Biochemist: The target is a SnoaL-like domain-containing protein, possibly just one domain of it. Where does our 93-residue minibinder sit?

Target: MQEEEAQAAIDTFLSAFNASADAYVTELLAQALTPDVLFWGPLGRSEGVAAVERFVLDMRRHPAGPGTMARVSAVDAPGEWARYRWGYTAPGDGLSLSGTDVVHLRDGRIDQMIVFAGDLTDAR

Starting binder: SPVDEEIVRKILEVIARSEQVDRRALEEVAPLFDSLLELYRAHRALLAWYRANKGRLSPREQERIIIMLFYIFLFLQQSPDFSAEEAERRLAQ

Backbone model:
């Protein structure tokens, strides 16, 4: 898998959080994800683009205000797996969250995704 | 309010004892409240507390509270019986 292919799918997925209207979220996710995507989100495992769309829409609708999503690292793609860091910032409140995603690519689209919010706690 | 202060204290205690604020931490918070309405009240109280107190928190402390705020809301939103609009109306009474 070329790193450029992985980056394109990842950046398309992340752009769904920044879509100018909820109606564009579906189209962007269909471009980035396979229909049978496995998603290990913050609340556990789910399946299908509709589950990911629900998660993206819920994040966009949080009462602290919608955030702006950005990839804040290079994409590290050794083969069919890739990782990257993201930042999600709500202006005005200073509410800022970051994390790491690990994704698997199939035919230029993401078919597995794991979300790790925040930094890991240091070893004791 | 004294009720909201107690709500926030309970959630902050879970956060403080959690090695990571993850799904397991959320699973400790959600059962502290008897209903989705009370959990939504808890989210409102924690968010208000965060806004009032963030200037005294380290970046790490801020992150952990923010994660919990997002996880509670995501849990509420995926619950089929929950409506934020209805919850707001009921809490206004």
């Amino acid at each position: 898998m070329q790193e450029e292919e992985a980056q394109a799918a990842i950046d398309t997925f992340l752009s769904a959080f920044n879509a100018s209207a909820d109606a564009y979220v579906t189209e962007l996710l269909a471009q980035a994800l396979t229909p049978d995507v496995l998603f290990w989100g913050p609340l556990g495992r789910s399946e299908g683009v509709a589950a990911v769309e629900r998660f993206v829409l819920d994040m966009r609708r949080h009462p602290a205000g919608p955030g702006t999503m950005a990839r804040v690292s290079a994409v590290d793609a050794p083969g069919e797996w890739a990782r990257y860091r993201w930042g999600y910032t709500a202006p005005g409140d200073g509410l800022s969250l970051s994390g790491t995603d690990v994704v698997h690519l199939r035919d230029g689209r993401i078919d597995q995704m794991i979300v790790f919010a925040g930094d890991l706690t240091d070893a004791r | 309010s004294p009720v909201d202060e107690e709500i926030v204290r309970k959630i902050l205690e879970v956060i403080a004892r959690s090695e990571q604020v993850d799904r397991r931490a959320l699973e400790e918070v959600a059962p502290l409240f008897d209903s989705l309405l009370e959990l939504y009240r808890a989210h409102r109280a924690l968010l208000a507390w965060y806004r009032a107190n963030k200037g005294r928190l380290s970046p790490r402390e801020q992150e952990r509270i923010i994660i919990m705020l997002f996880y509670i809301f995501l849990f509420l939103q995926q619950s089929p019986d929950f409506s934020a609009e209805e919850a707001e109306r009921r809490l206004a009474q």

Structural biologist: It covers target P42 and L43, the helix and loop from F55 to A64, the stretch from A90 to S98, and A117 to T121. All structures and binding effects here come from computation, not experiment. Each round is compared with the template, the best design so far.

Biochemist: Binder R60 and E63 both hydrogen-bond to the target's D119 backbone, and R60 also to T121. What do R60→S and E63→K do?

Structural biologist: The pair ranks worse. K63 replaces a like-charge pairing with a salt bridge to target D119, but S60 makes no lasting contact. The lost hydrogen bonds may outweigh the bridge.

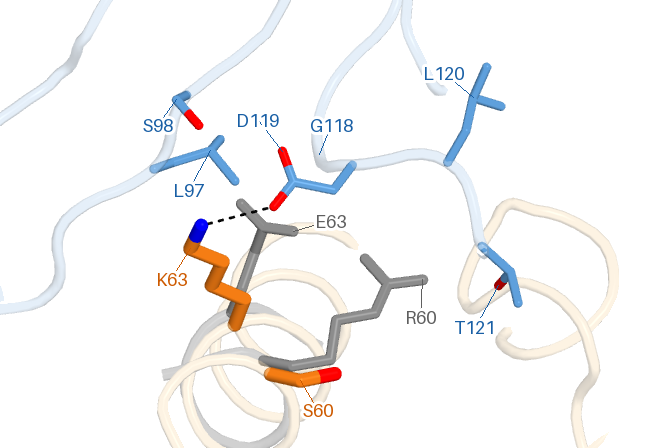
R60→S and E63→K near target D119 and T121, with old side chains gray, new ones orange and target residues blue. These views use one predicted model apiece and draw its polar contacts as dashes; the discussion ignores those that don't recur across predictions.

Biochemist: Binder F73, on helix 4, lies against target R61, H62 and P63. What about F73→D?

Structural biologist: A large predicted loss, with no reliable placement of the binder. A short, charged aspartate probably cannot replace the ring's broad packing surface.

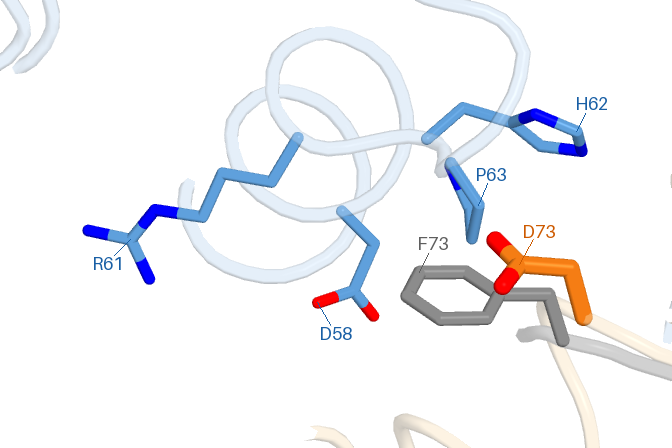
F73→D beside target D58, R61, H62 and P63.

Biochemist: And I66→F, where isoleucine touches target L95 and S96?

Structural biologist: It ranks far worse. The ring also reaches target Y88, A90 and L97, but binder E63 loses its hold on G118 and the D119 backbone. The bulk may displace its neighbors.

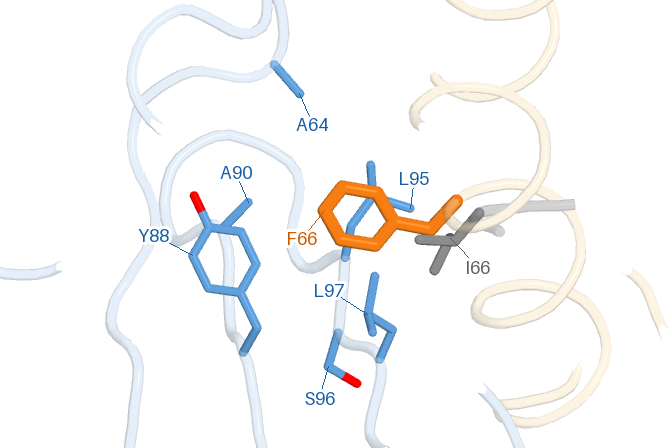
I66→F among target Y88, A90, L95, S96 and L97.

Biochemist: Binder F70 nestles among target M59, H62, Y88, L95 and L97. How does F70→E fare?

Structural biologist: It is computed to be strongly unfavorable, and the complex becomes uncertain. Burying a carboxylate in this largely nonpolar pocket is likely costly.

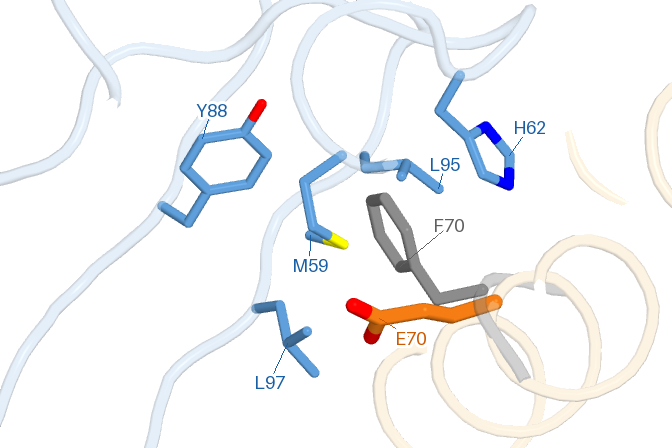
F70→E among target M59, H62, Y88, L95 and L97.

Biochemist: What of K54→T with L74→R? The lysine bonds to the target's D93 backbone, and the leucine contacts its P42, L43, F55, D58 and M59.

Structural biologist: Together they are predicted to be very harmful, leaving no dependable binding arrangement. I suspect arginine's charge in a greasy patch, though the mutations aren't separated.

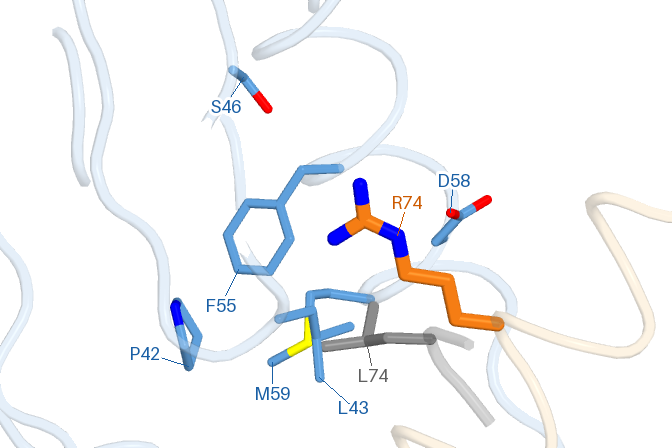
L74→R near target P42, L43, F55, D58 and M59.

Biochemist: Suppose we combine E63→G, beside target G118 and D119, with F70→A, in the pocket by target M59?

Structural biologist: That ranks far worse, with no trustworthy pose. Alanine probably leaves a cavity, and glycine may loosen the helix.

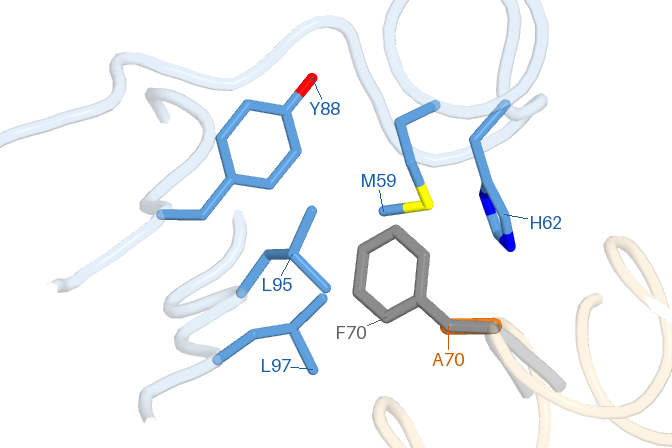
F70→A among target M59, H62, Y88, L95 and L97.

Biochemist: And L74→A alone, where leucine spans the target patch around P42, F55 and M59?

Structural biologist: A predicted loss. Alanine reaches only target L43, suggesting that this position needs size as well as nonpolar character.

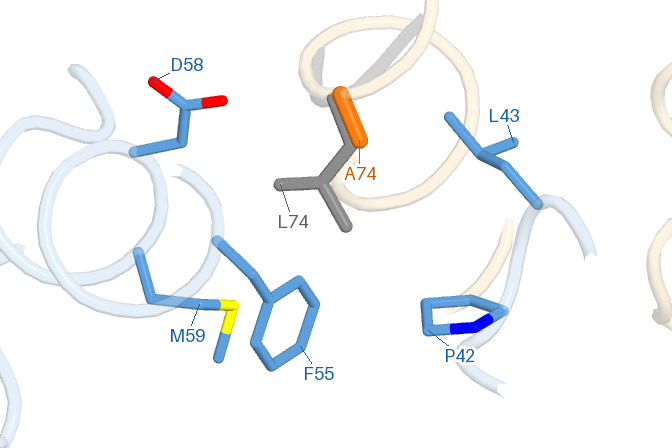
L74→A near target P42, L43, F55 and M59.

Biochemist: Binder E63 bonds to the target's D119 backbone despite their like charges. What does E63→I do?

Structural biologist: It is computed to be highly unfavorable, and the binder cannot be placed with confidence. Isoleucine removes the repulsion, but this spot may need a flexible, polar side chain.

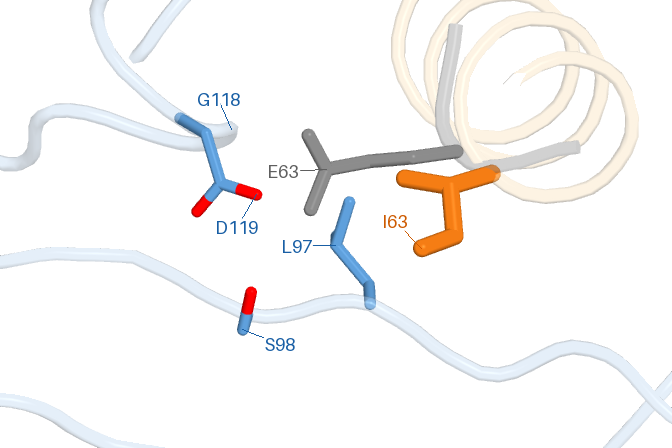
E63→I beside target L97, S98, G118 and D119.

Biochemist: How about F70→N, replacing the ring between target M59 and L97 with a neutral amide?

Structural biologist: The predicted loss is large. N70 keeps no stable contact with the target. Alongside the glutamate and alanine variants, that points to a need for hydrophobic bulk.

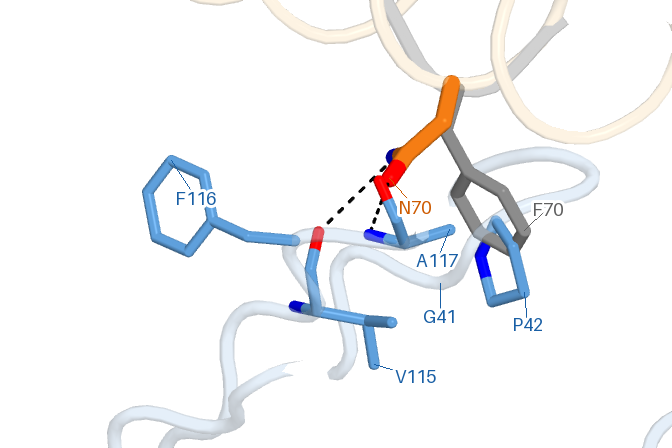
F70→N, with the old binder overlaid on the new pose, near target P42, V115, F116 and A117.

Biochemist: What about F73→W, against target R61, H62 and P63?

Structural biologist: It ranks better and becomes the template. Tryptophan keeps that packing and hydrogen-bonds to the target's D58 backbone, while binder I67 gains target A117. The likely advantage is an aromatic face that also carries a hydrogen-bond donor.

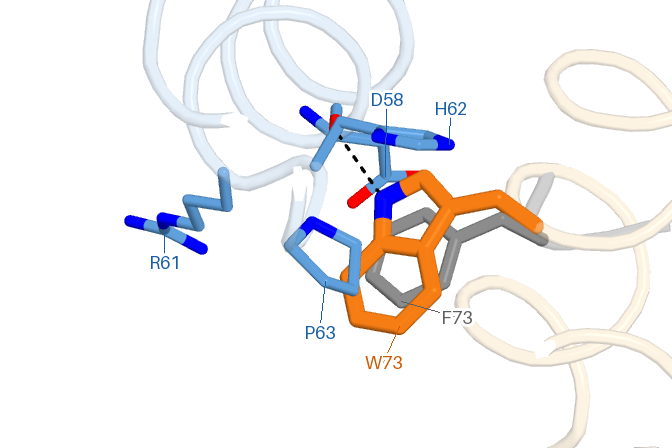
F73→W beside target D58, R61, H62 and P63.

Biochemist: In this template, binder L47 on helix 3 rests on target L95. And L47→N?

Structural biologist: That is predicted to be harmful. Asparagine only grazes L95, and binder H43 loses its hydrogen bond to target H62. Leucine's nonpolar contact may help seat this helix.

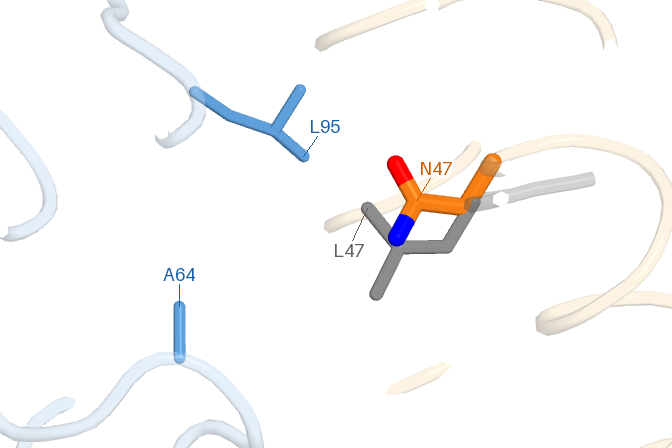
L47→N near target A64 and L95.

Biochemist: Binder I66 now touches target L95, S96 and L97, and binder Y71 touches target P42. What happens with I66→S plus Y71→L?

Structural biologist: A predicted gain, so both enter the template. S66 still meets L95 and L97 and bonds to the S96 backbone, while L71 just brushes target P42 and L43. Binder Y50 and R51 gain bonds to the backbones of target G94 and P63, respectively. Smaller side chains may let the binder settle differently, but neither mutation earns the credit alone.

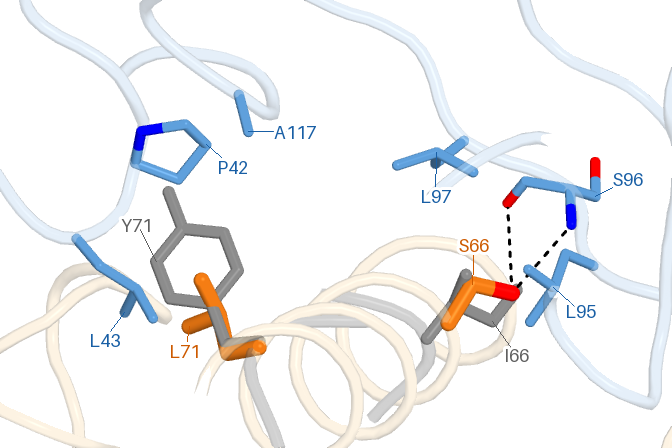
I66→S and Y71→L with target P42, L43, L95, S96 and L97.

Biochemist: Binder R60 now only skims target T121. Does R60→N matter?

Structural biologist: It is predicted to be harmless, and the template stays. N60 has no persistent contact, but there was apparently little left to lose.

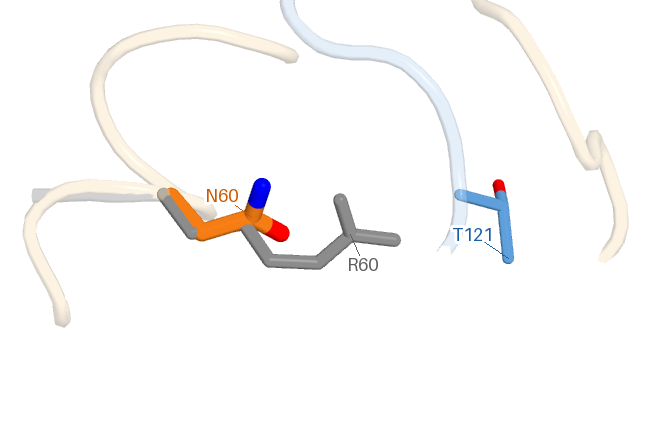
R60→N near target T121.

Biochemist: How about Y50→R with L71→W? The tyrosine lies against target G94 and bonds to its backbone, and the leucine lightly meets target P42 and L43.

Structural biologist: The combination ranks far worse. R50 bonds to the target's D93 backbone and touches L95, and W71 rests on P42 and L43, but binder H43, L47 and R51 lose contacts along target H62 to A64. Either mutation might shift helix 3.

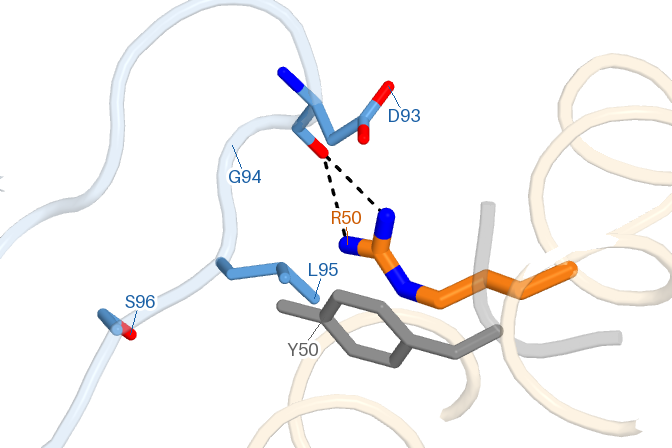
Y50→R beside target D93, G94, L95 and S96.

Biochemist: And S66→D, where serine bonds to the target's S96 backbone between L95 and L97?

Structural biologist: It is computed to be unfavorable. Aspartate keeps that bond, but binder Y50 loses target G94. A charge probably sits poorly between the leucines.

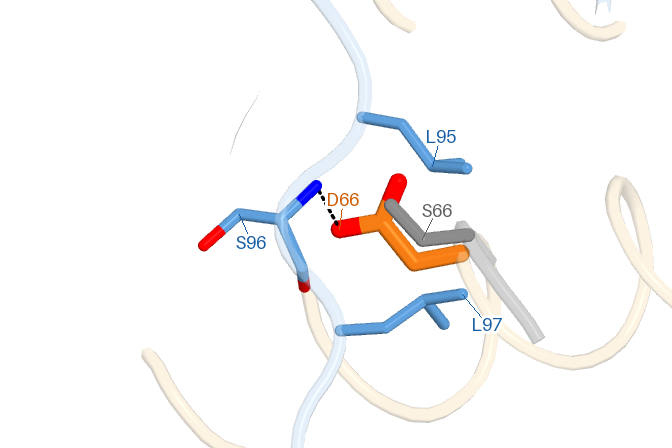
S66→D against target L95, S96 and L97.

Biochemist: Binder F75 hardly reaches target L43. What does F75→Y change?

Structural biologist: Essentially nothing in the ranking, so it isn't kept. Tyrosine is just as peripheral, and its hydroxyl finds no target partner.

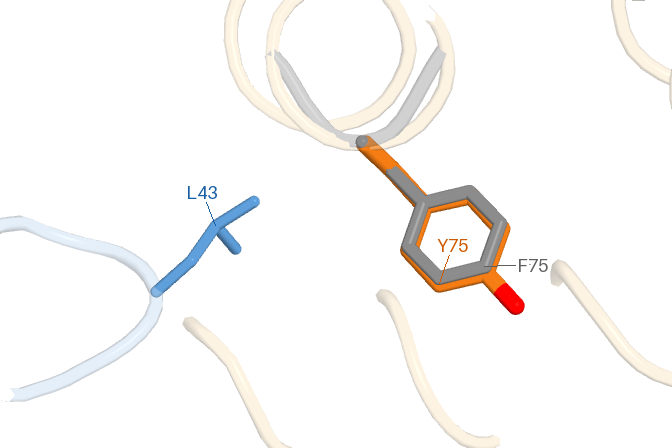
F75→Y near target L43.

Biochemist: Take R23→Y with W73→V. The arginine touches target L43 and bonds to its backbone, and the tryptophan covers target R61 to P63 and bonds to D58.

Structural biologist: They bring a large predicted loss. Y23 contacts target P42, L43 and G44, but V73 gives up D58 and R61, and binder H43 loses target H62 and P63. Removing the ring is a plausible cause, though R23→Y may contribute.

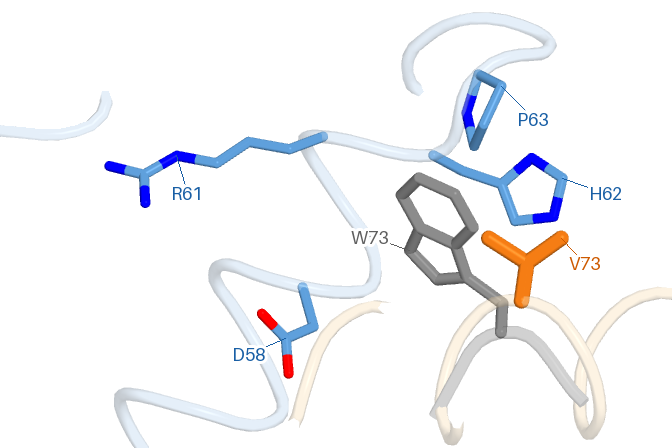
W73→V beside target D58, R61, H62 and P63.

Biochemist: Binder A16 has no regular target contact, while binder Q20 hydrogen-bonds to target T121. What about A16→D with Q20→W?

Structural biologist: The pair is predicted to be neutral and isn't carried forward. D16 stays off the interface, and W20 lies against target L120 and T121, perhaps trading a bond for comparable packing.

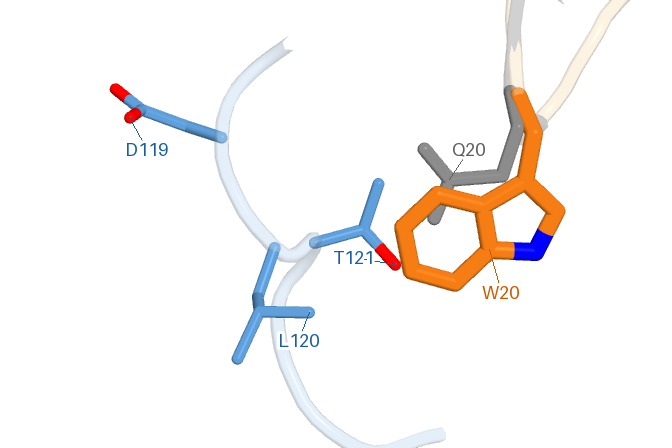
Q20→W near target D119, L120 and T121.

Biochemist: And Q77→R, where glutamine leans on target D58?

Structural biologist: It ranks about the same, leaving the template unchanged. R77 forms a salt bridge with D58 but also approaches target R61, so attraction and repulsion may cancel.

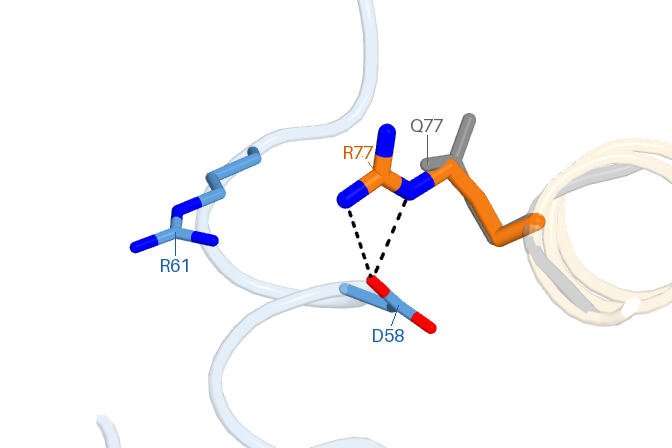
Q77→R beside target D58 and R61.

Biochemist: Which design ranks best overall?

Structural biologist: The one carrying I66→S, Y71→L and F73→W. It ranks far better than the start, and its interface is predicted with confidence.

Its sequence: SPVDEEIVRKILEVIARSEQVDRRALEEVAPLFDSLLELYRAHRALLAWYRANKGRLSPREQERISIMLFLIWLFLQQSPDFSAEEAERRLAQ

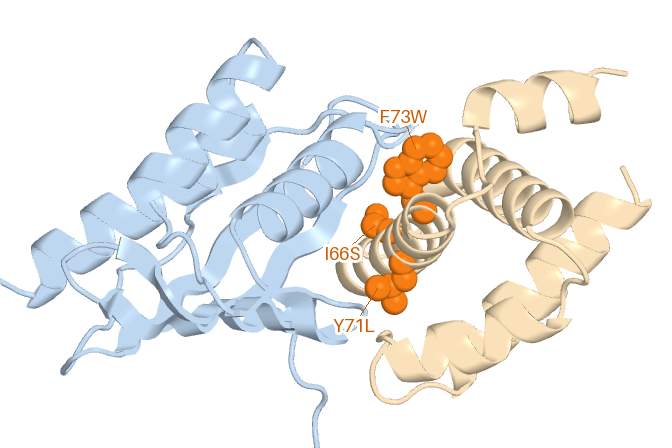
The whole final complex, target pale blue and binder pale orange, with I66→S, Y71→L and F73→W as orange spheres.

Biochemist: So what does this target want from a binder?

Structural biologist: The predictions favor a hydrophobic face on binder helix 4: F70 against target F55 and M59, a leucine-sized side chain at 74 by target P42 and L43, and an aromatic at 73, preferably tryptophan, over target R61 to P63. Around it, they favor a polar E63, a nonpolar L47, and a small, neutral S66 paired with L71, with hydrogen bonds to the target's backbone.

They disfavor charging or shrinking binder positions 70, 73 and 74, and placing a bulky ring or an acid at 66. Binder positions 16, 20, 60, 75 and 77 tolerate the mutations tried on the final template, without a predicted gain.